Target, an acyl-CoA thioesterase from a Marinimicrobia bacterium: MEKVTARYSQLVMPNDLNNLGTLFGGKMVSWMDISAGKAARRFLRGSDAAGAVTKAIDKMVFSEPVYGGEWVNFVATIGSAGTTSFTVDIKATAEDETGQPRPVCKACFTFVAVKKGDDGKWHKVPHGKQ

Starting design, a 74-residue minibinder: SSFVENINVEDVLHAVEEFREHFARSGSYDSLTVRLIRSILAMIRAAREQGKAEGLEDPAAELERHLREARAQQ

The site on the target comprised a strand from Arg7 to Val12, the adjoining Met13 and Pro14, a stretch from Gly68 to Asn73 that includes Trp71, and residues around Glu97. The binder met it with an N-terminal loop and two helices. All structures and binding changes were computed from models of the interface, and none was measured. Each trial was made on, and compared with, the best design so far, called the working design.

In trial 1, the H22I variant's predicted grip on the target was looser than before. His22, in the binder's first helix, had rested against target Pro14, whereas the isoleucine variant could not be placed reliably. Flat rings often stack well on proline, so losing the ring may have been the cost. The swap was dropped.

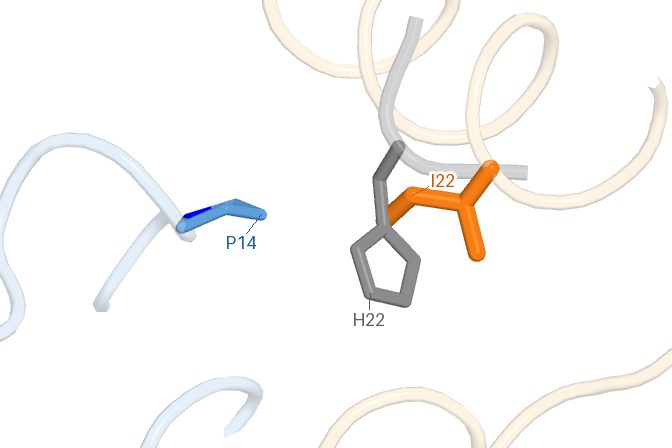
H22I near target Pro14, with the variant laid onto the earlier pose, the old side chain in gray, the new one in orange and the target residue in blue. Each close-up shows one of several predicted models, with close polar atoms joined by dashes; the discussion ignores those that don't recur across predictions.

Trial 2 predicted that, should H14Q be adopted, the target would be held about equally tightly. Neither histidine nor glutamine at this first-helix position made lasting contact with the target, which probably explains the indifference. Binder Glu18 stopped packing against target Asn15 at no evident cost, and the histidine stayed.

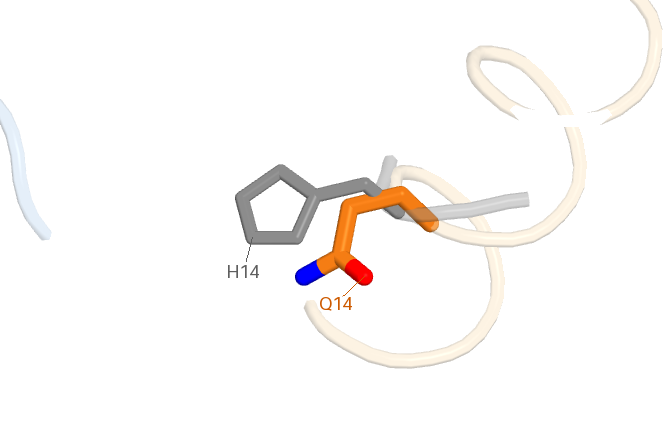
H14Q, with no target residue close enough to be drawn.

In trial 3, modelled binding with F3Y and E5D held steady. In the binder's loop, Phe3 had made a backbone hydrogen bond to target Ser9, and Glu5 had lain against target Arg7. Tyr3 instead leaned on target Trp71, while the shorter Asp5 found no regular partner. A gain and a loss could have cancelled, or neither may have mattered. The pair was not kept.

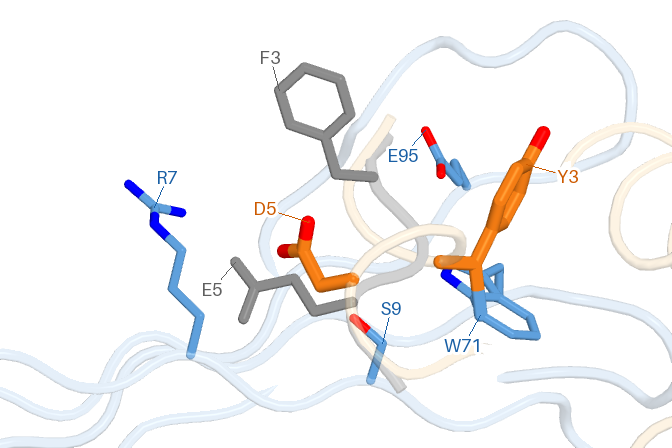
F3Y and E5D with target Arg7, Ser9, Trp71 and Glu95, the old binder laid onto the new pose.

Given F3Y alone in trial 4, the model expected essentially unaltered binding. The backbone hydrogen bond to target Ser9 disappeared, and the tyrosine only grazed that residue and target Asn73. Together with the previous trial, this suggested that these loop contacts contributed little. The starting sequence remained the working design.

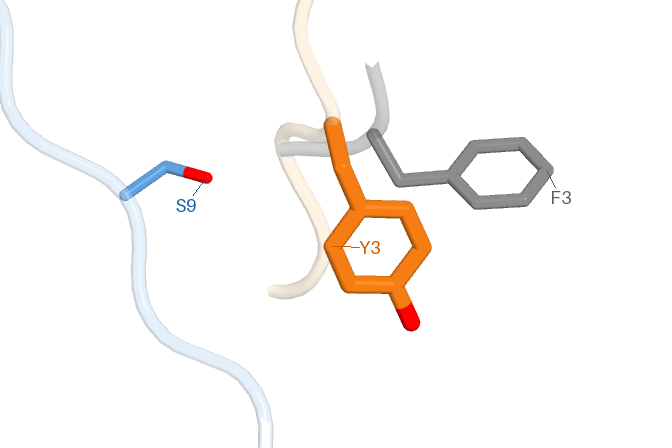
F3Y beside target Ser9.

In trial 5, the A15Y and R35K swaps greatly boosted predicted affinity. On the binder's first helix, Ala15 had touched only target Met13. Tyr15 kept that contact, packed against target Leu11, and formed hydrogen bonds to the Leu11 backbone and to target Gln10. On the second helix, Arg35 had hydrogen-bonded to the backbone of target Gly68 and lain against Gly69, Glu70 and Glu97. Lys35 stayed against Gly69 and formed a salt bridge with Glu97, pairing its positive charge with an acidic part of the target.

Elsewhere, binder Ser1 gained a hydrogen bond to target Glu95, while binder Glu18 and Leu36 lost their packing against target Asn15 and Gly69, respectively. Either swap could have supplied the improvement, and both entered the working design.

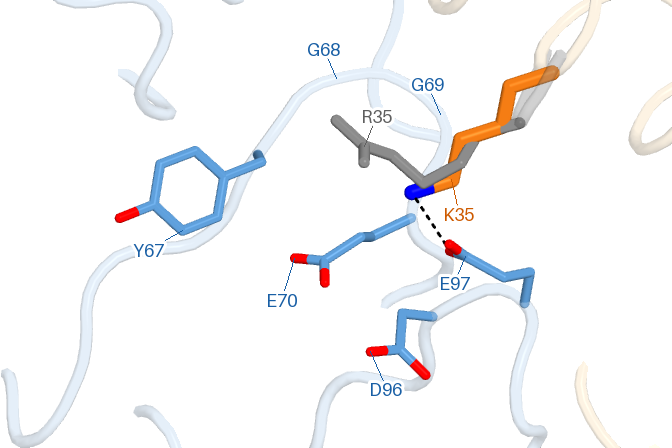
R35K among target Tyr67, Gly68, Gly69, Glu70, Asp96 and Glu97.

Once F3I and Y15I were in the sequence, in trial 6, computed affinity was far lower. In the working design, Phe3 lay against target Trp71 and Tyr15 engaged target Gln10, Leu11 and Met13. With both rings replaced by branched aliphatic groups, no dependable binding arrangement emerged. The damage could not be assigned to either swap, and both were discarded.

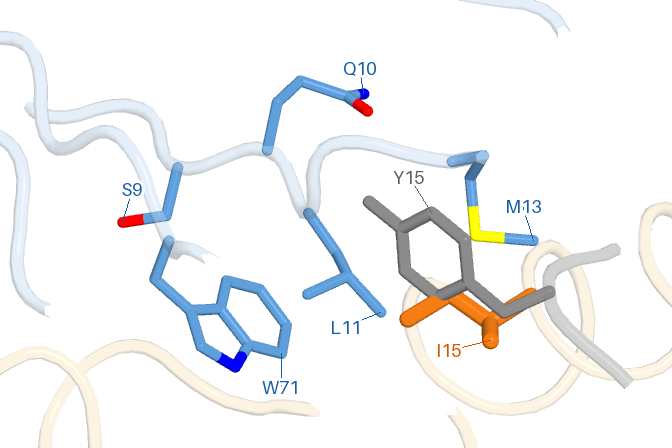
Y15I with target Ser9, Gln10, Leu11, Met13 and Trp71.

In trial 7, the S39I variant's modelled grip was looser than the working design's. Ser39, in the binder's second helix, had touched target Leu11 and hydrogen-bonded to the backbone of target Gly69. Isoleucine contacted both residues but had no hydroxyl with which to make the bond. Nonpolar bulk was apparently a poor substitute, and serine was retained.

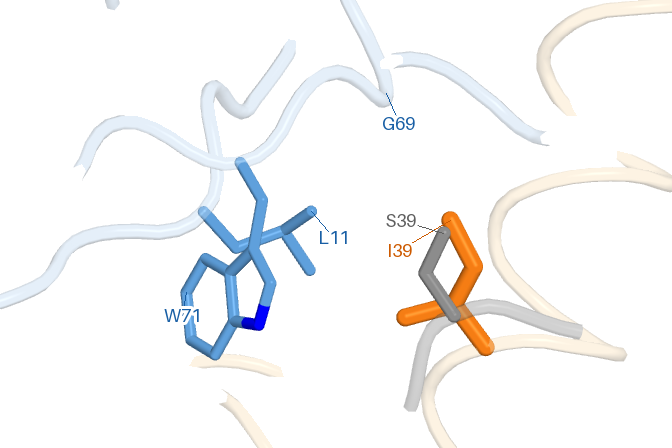
S39I with target Leu11, Gly69 and Trp71.

Trial 8 predicted that, should H22T be adopted, the target would be held far more weakly. Binder His22 had again been resting on target Pro14, and the variant had no trustworthy placement. Threonine is polar and isoleucine is not, but both branch near the backbone and lack a ring, which pointed to shape as their shared problem. The swap was rejected.

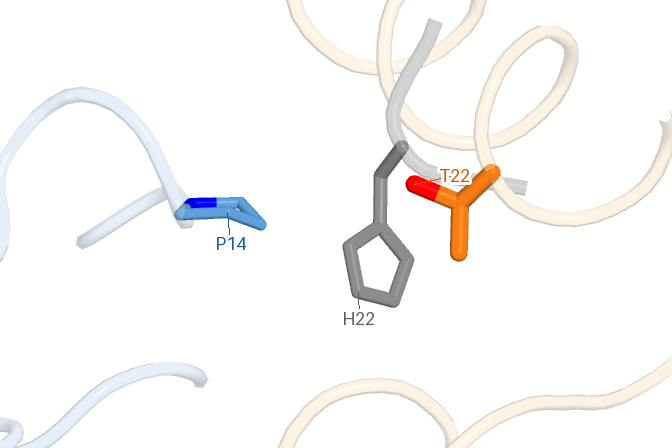
H22T near target Pro14, with the variant laid onto the earlier pose.

In trial 9, predicted binding with I7L and L36R worsened sharply. Ile7, in the binder's loop, had no persistent target contact, whereas Leu36, in its second helix, sat against target Met13 and Pro14. The variant's position on the target was uncertain. Placing a charge against that nonpolar patch seemed the likelier cause, although the swaps were not tested separately. Neither was kept.

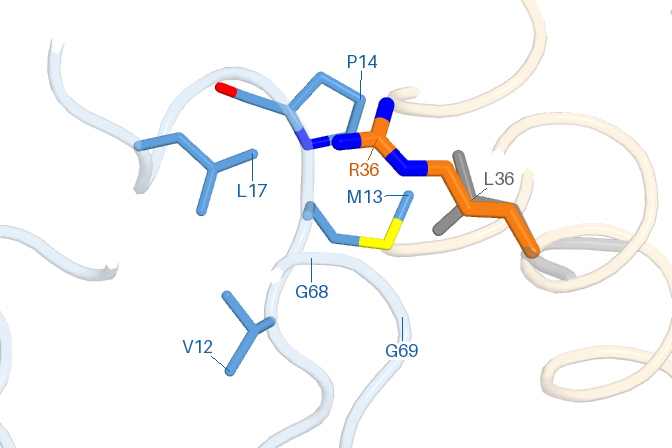
L36R with target Val12, Met13, Pro14, Leu17, Gly68 and Gly69, the variant laid onto the earlier pose.

Given H22F in trial 10, the model expected improved binding. Binder Phe22 lay against target Pro14 as the histidine had, and binder Ala42 gained contact with target Trp71. A larger, less polar ring plausibly covered the proline better, a reading consistent with the losses seen for isoleucine and threonine. H22F joined the working design.

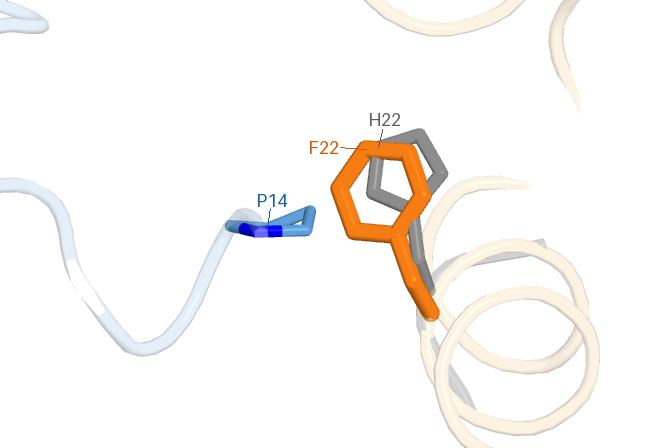
H22F beside target Pro14.

In trial 11, the I40L swap left predicted affinity much as it was. Ile40, in the binder's second helix, had only brushed target Leu11, and leucine met it more fully. Binder Ser2 also gained a hydrogen bond to target Asn73, and binder Arg38 came against target Glu97. The contacts did not explain why these additions brought no benefit, and isoleucine stayed.

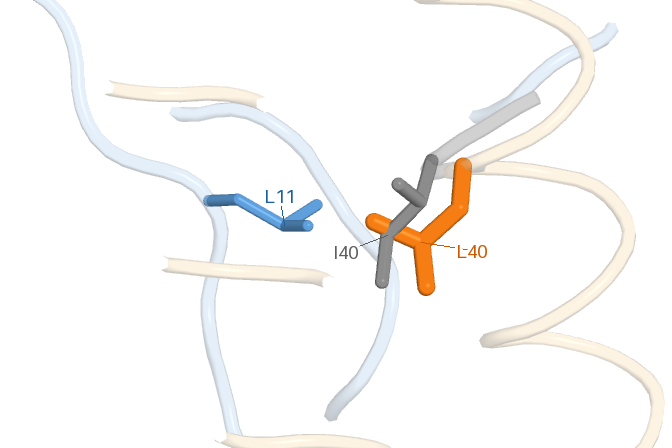
I40L beside target Leu11.

Once Y15A was in the sequence, in trial 12, computed affinity was higher. Restoring alanine removed the hydrogen bonds to target Gln10 and Leu11, and the binder shifted so that Ala15 lay against target Leu11 and Trp71. Binder Asp11 now contacted target Tyr8 and Ser9 and hydrogen-bonded to the Ser9 backbone. Binder Ser39 and Ala42 lost their packing against Trp71, as did binder Met43 against Leu11.

The small side chain may have let the first helix settle along the target strand. The result also hinted that R35K had driven the gain in trial 5, although Phe22 had arrived since then and could have changed what suited position 15. Y15A was carried forward.

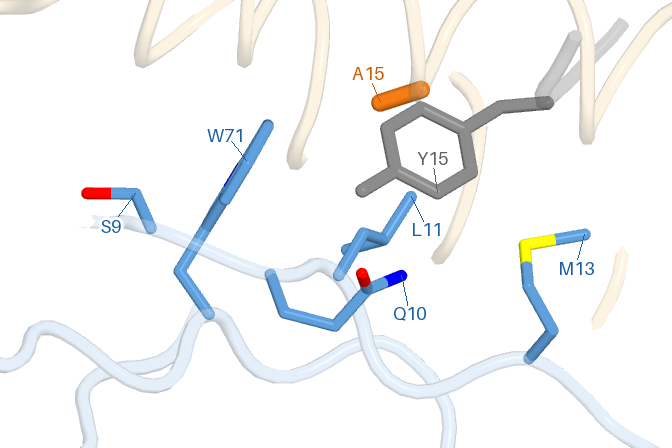
Y15A with target Ser9, Gln10, Leu11, Met13 and Trp71.

In trial 13, the S39D variant's predicted grip was far looser than before. Binder Ser39 had hydrogen-bonded to the backbone of target Gly69 and, through its own backbone, to target Trp71. Aspartate touched target Leu11 and bonded to Trp71 but lost the Gly69 bond. The binder moved, stripping its Asp11 of contacts with target Tyr8 and Ser9 and bringing its Glu18 near the like-charged target Asp16. A new bond from binder Lys35 to the Gly69 backbone evidently did not compensate. As with isoleucine, a larger group unable to donate serine's hydrogen bond seemed ill suited here, and the swap was dropped.

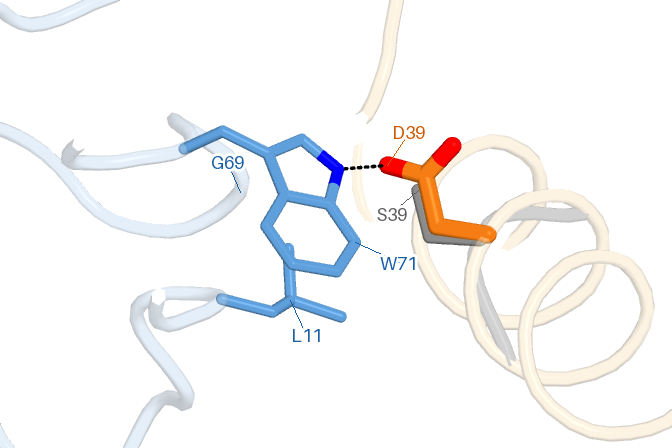
S39D with target Leu11, Gly69 and Trp71, the old binder laid onto the new pose.

Trial 14 predicted that, should A42N be adopted, the target would be held about as tightly. On the binder's second helix, Ala42 had touched target Glu97, and asparagine hydrogen-bonded to that residue's backbone. Binder Glu5 gained a salt bridge with target Arg7, while binder Arg38 lost contact with Glu97. These changes may have offset one another, and alanine was retained.

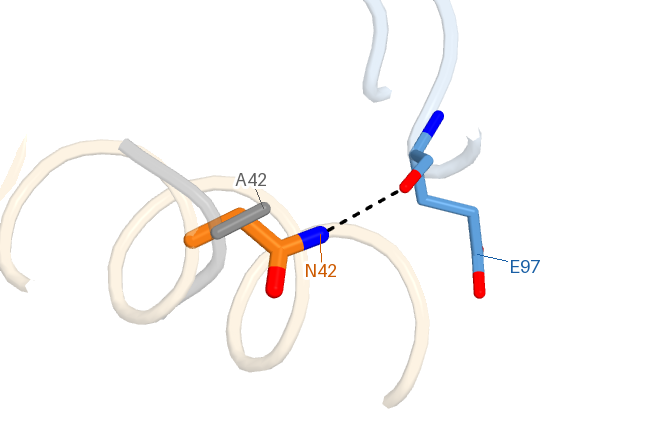
A42N beside target Glu97.

In trial 15, modelled binding with F3R held. Binder Phe3 had lain against target Trp71 and Glu95, whereas arginine reached target Pro101. As with tyrosine earlier, this loop position appeared able to exchange partners at little cost. The working design was unchanged.

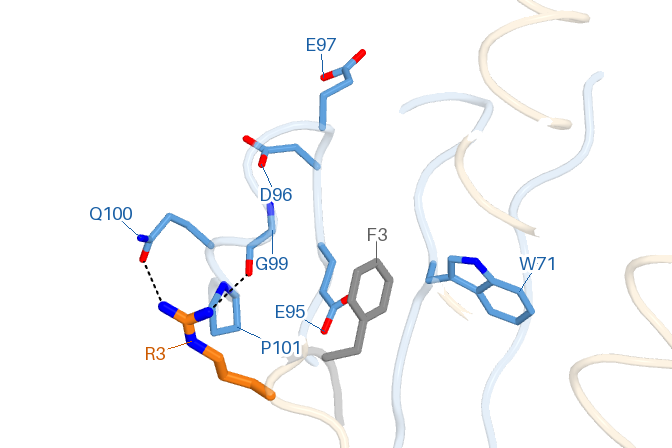
F3R with target Trp71, Glu95, Asp96, Glu97, Gly99, Gln100 and Pro101.

Given L36F in trial 16, the model expected greatly diminished binding. Binder Leu36 had fitted among target Leu11, Met13, Pro14 and Gly69. Phenylalanine traded Leu11 for target Gly68, and binder Glu18 lost its hydrogen bond to target Gln10. The rigid ring may have been too bulky for this space, although the contact changes were modest for so large a loss. Leucine was kept.

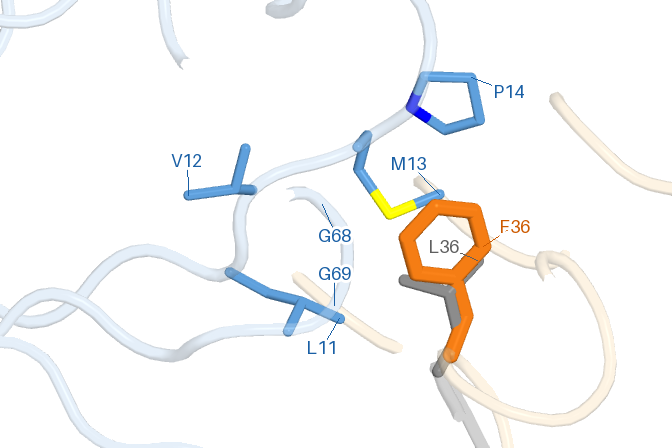
L36F among target Leu11, Val12, Met13, Pro14, Gly68 and Gly69.

The best design overall came from trial 12. It differed from the start only by H22F and R35K, had a confidently modelled interface, and was predicted to bind far better.

Final design: SSFVENINVEDVLHAVEEFREFFARSGSYDSLTVKLIRSILAMIRAAREQGKAEGLEDPAAELERHLREARAQQ

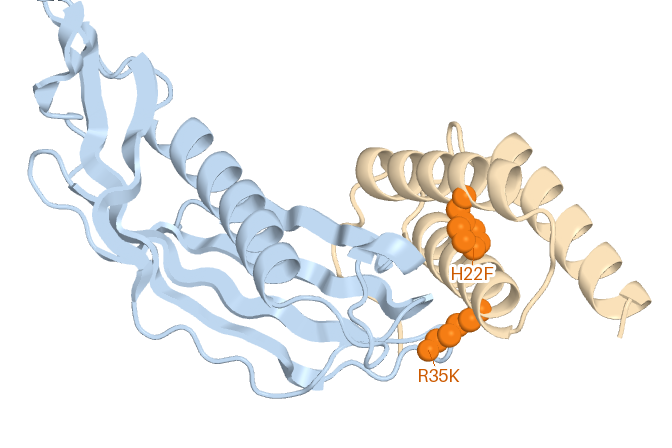
The final complex, with the target in pale blue, the binder in pale orange and the side chains that differ from the start as orange spheres.

For this target, the predictions favored a binder that covered the nonpolar surface of Leu11, Met13, Pro14 and Trp71 with closely fitting side chains. On the binder, that meant an aromatic ring at position 22, with phenylalanine the best tried, leucine at 36 and, alongside Phe22 and Lys35, a small alanine at 15. They also favored hydrogen bonds to the target's backbone, from binder Ser39 to Gly69, binder Lys35 to Gly68 and binder Asp11 to Ser9, although lysine was never introduced alone and position 11 was never varied.

The predictions argued against isoleucine or threonine at binder position 22, isoleucine or aspartate at 39, and phenylalanine at 36. Arginine at 36 and isoleucine at 15 were also suspect, but only from paired swaps. Tyrosine or arginine at 3, and the swaps tried at 5, 14, 40 and 42, made little difference to expected binding, even where they added contacts.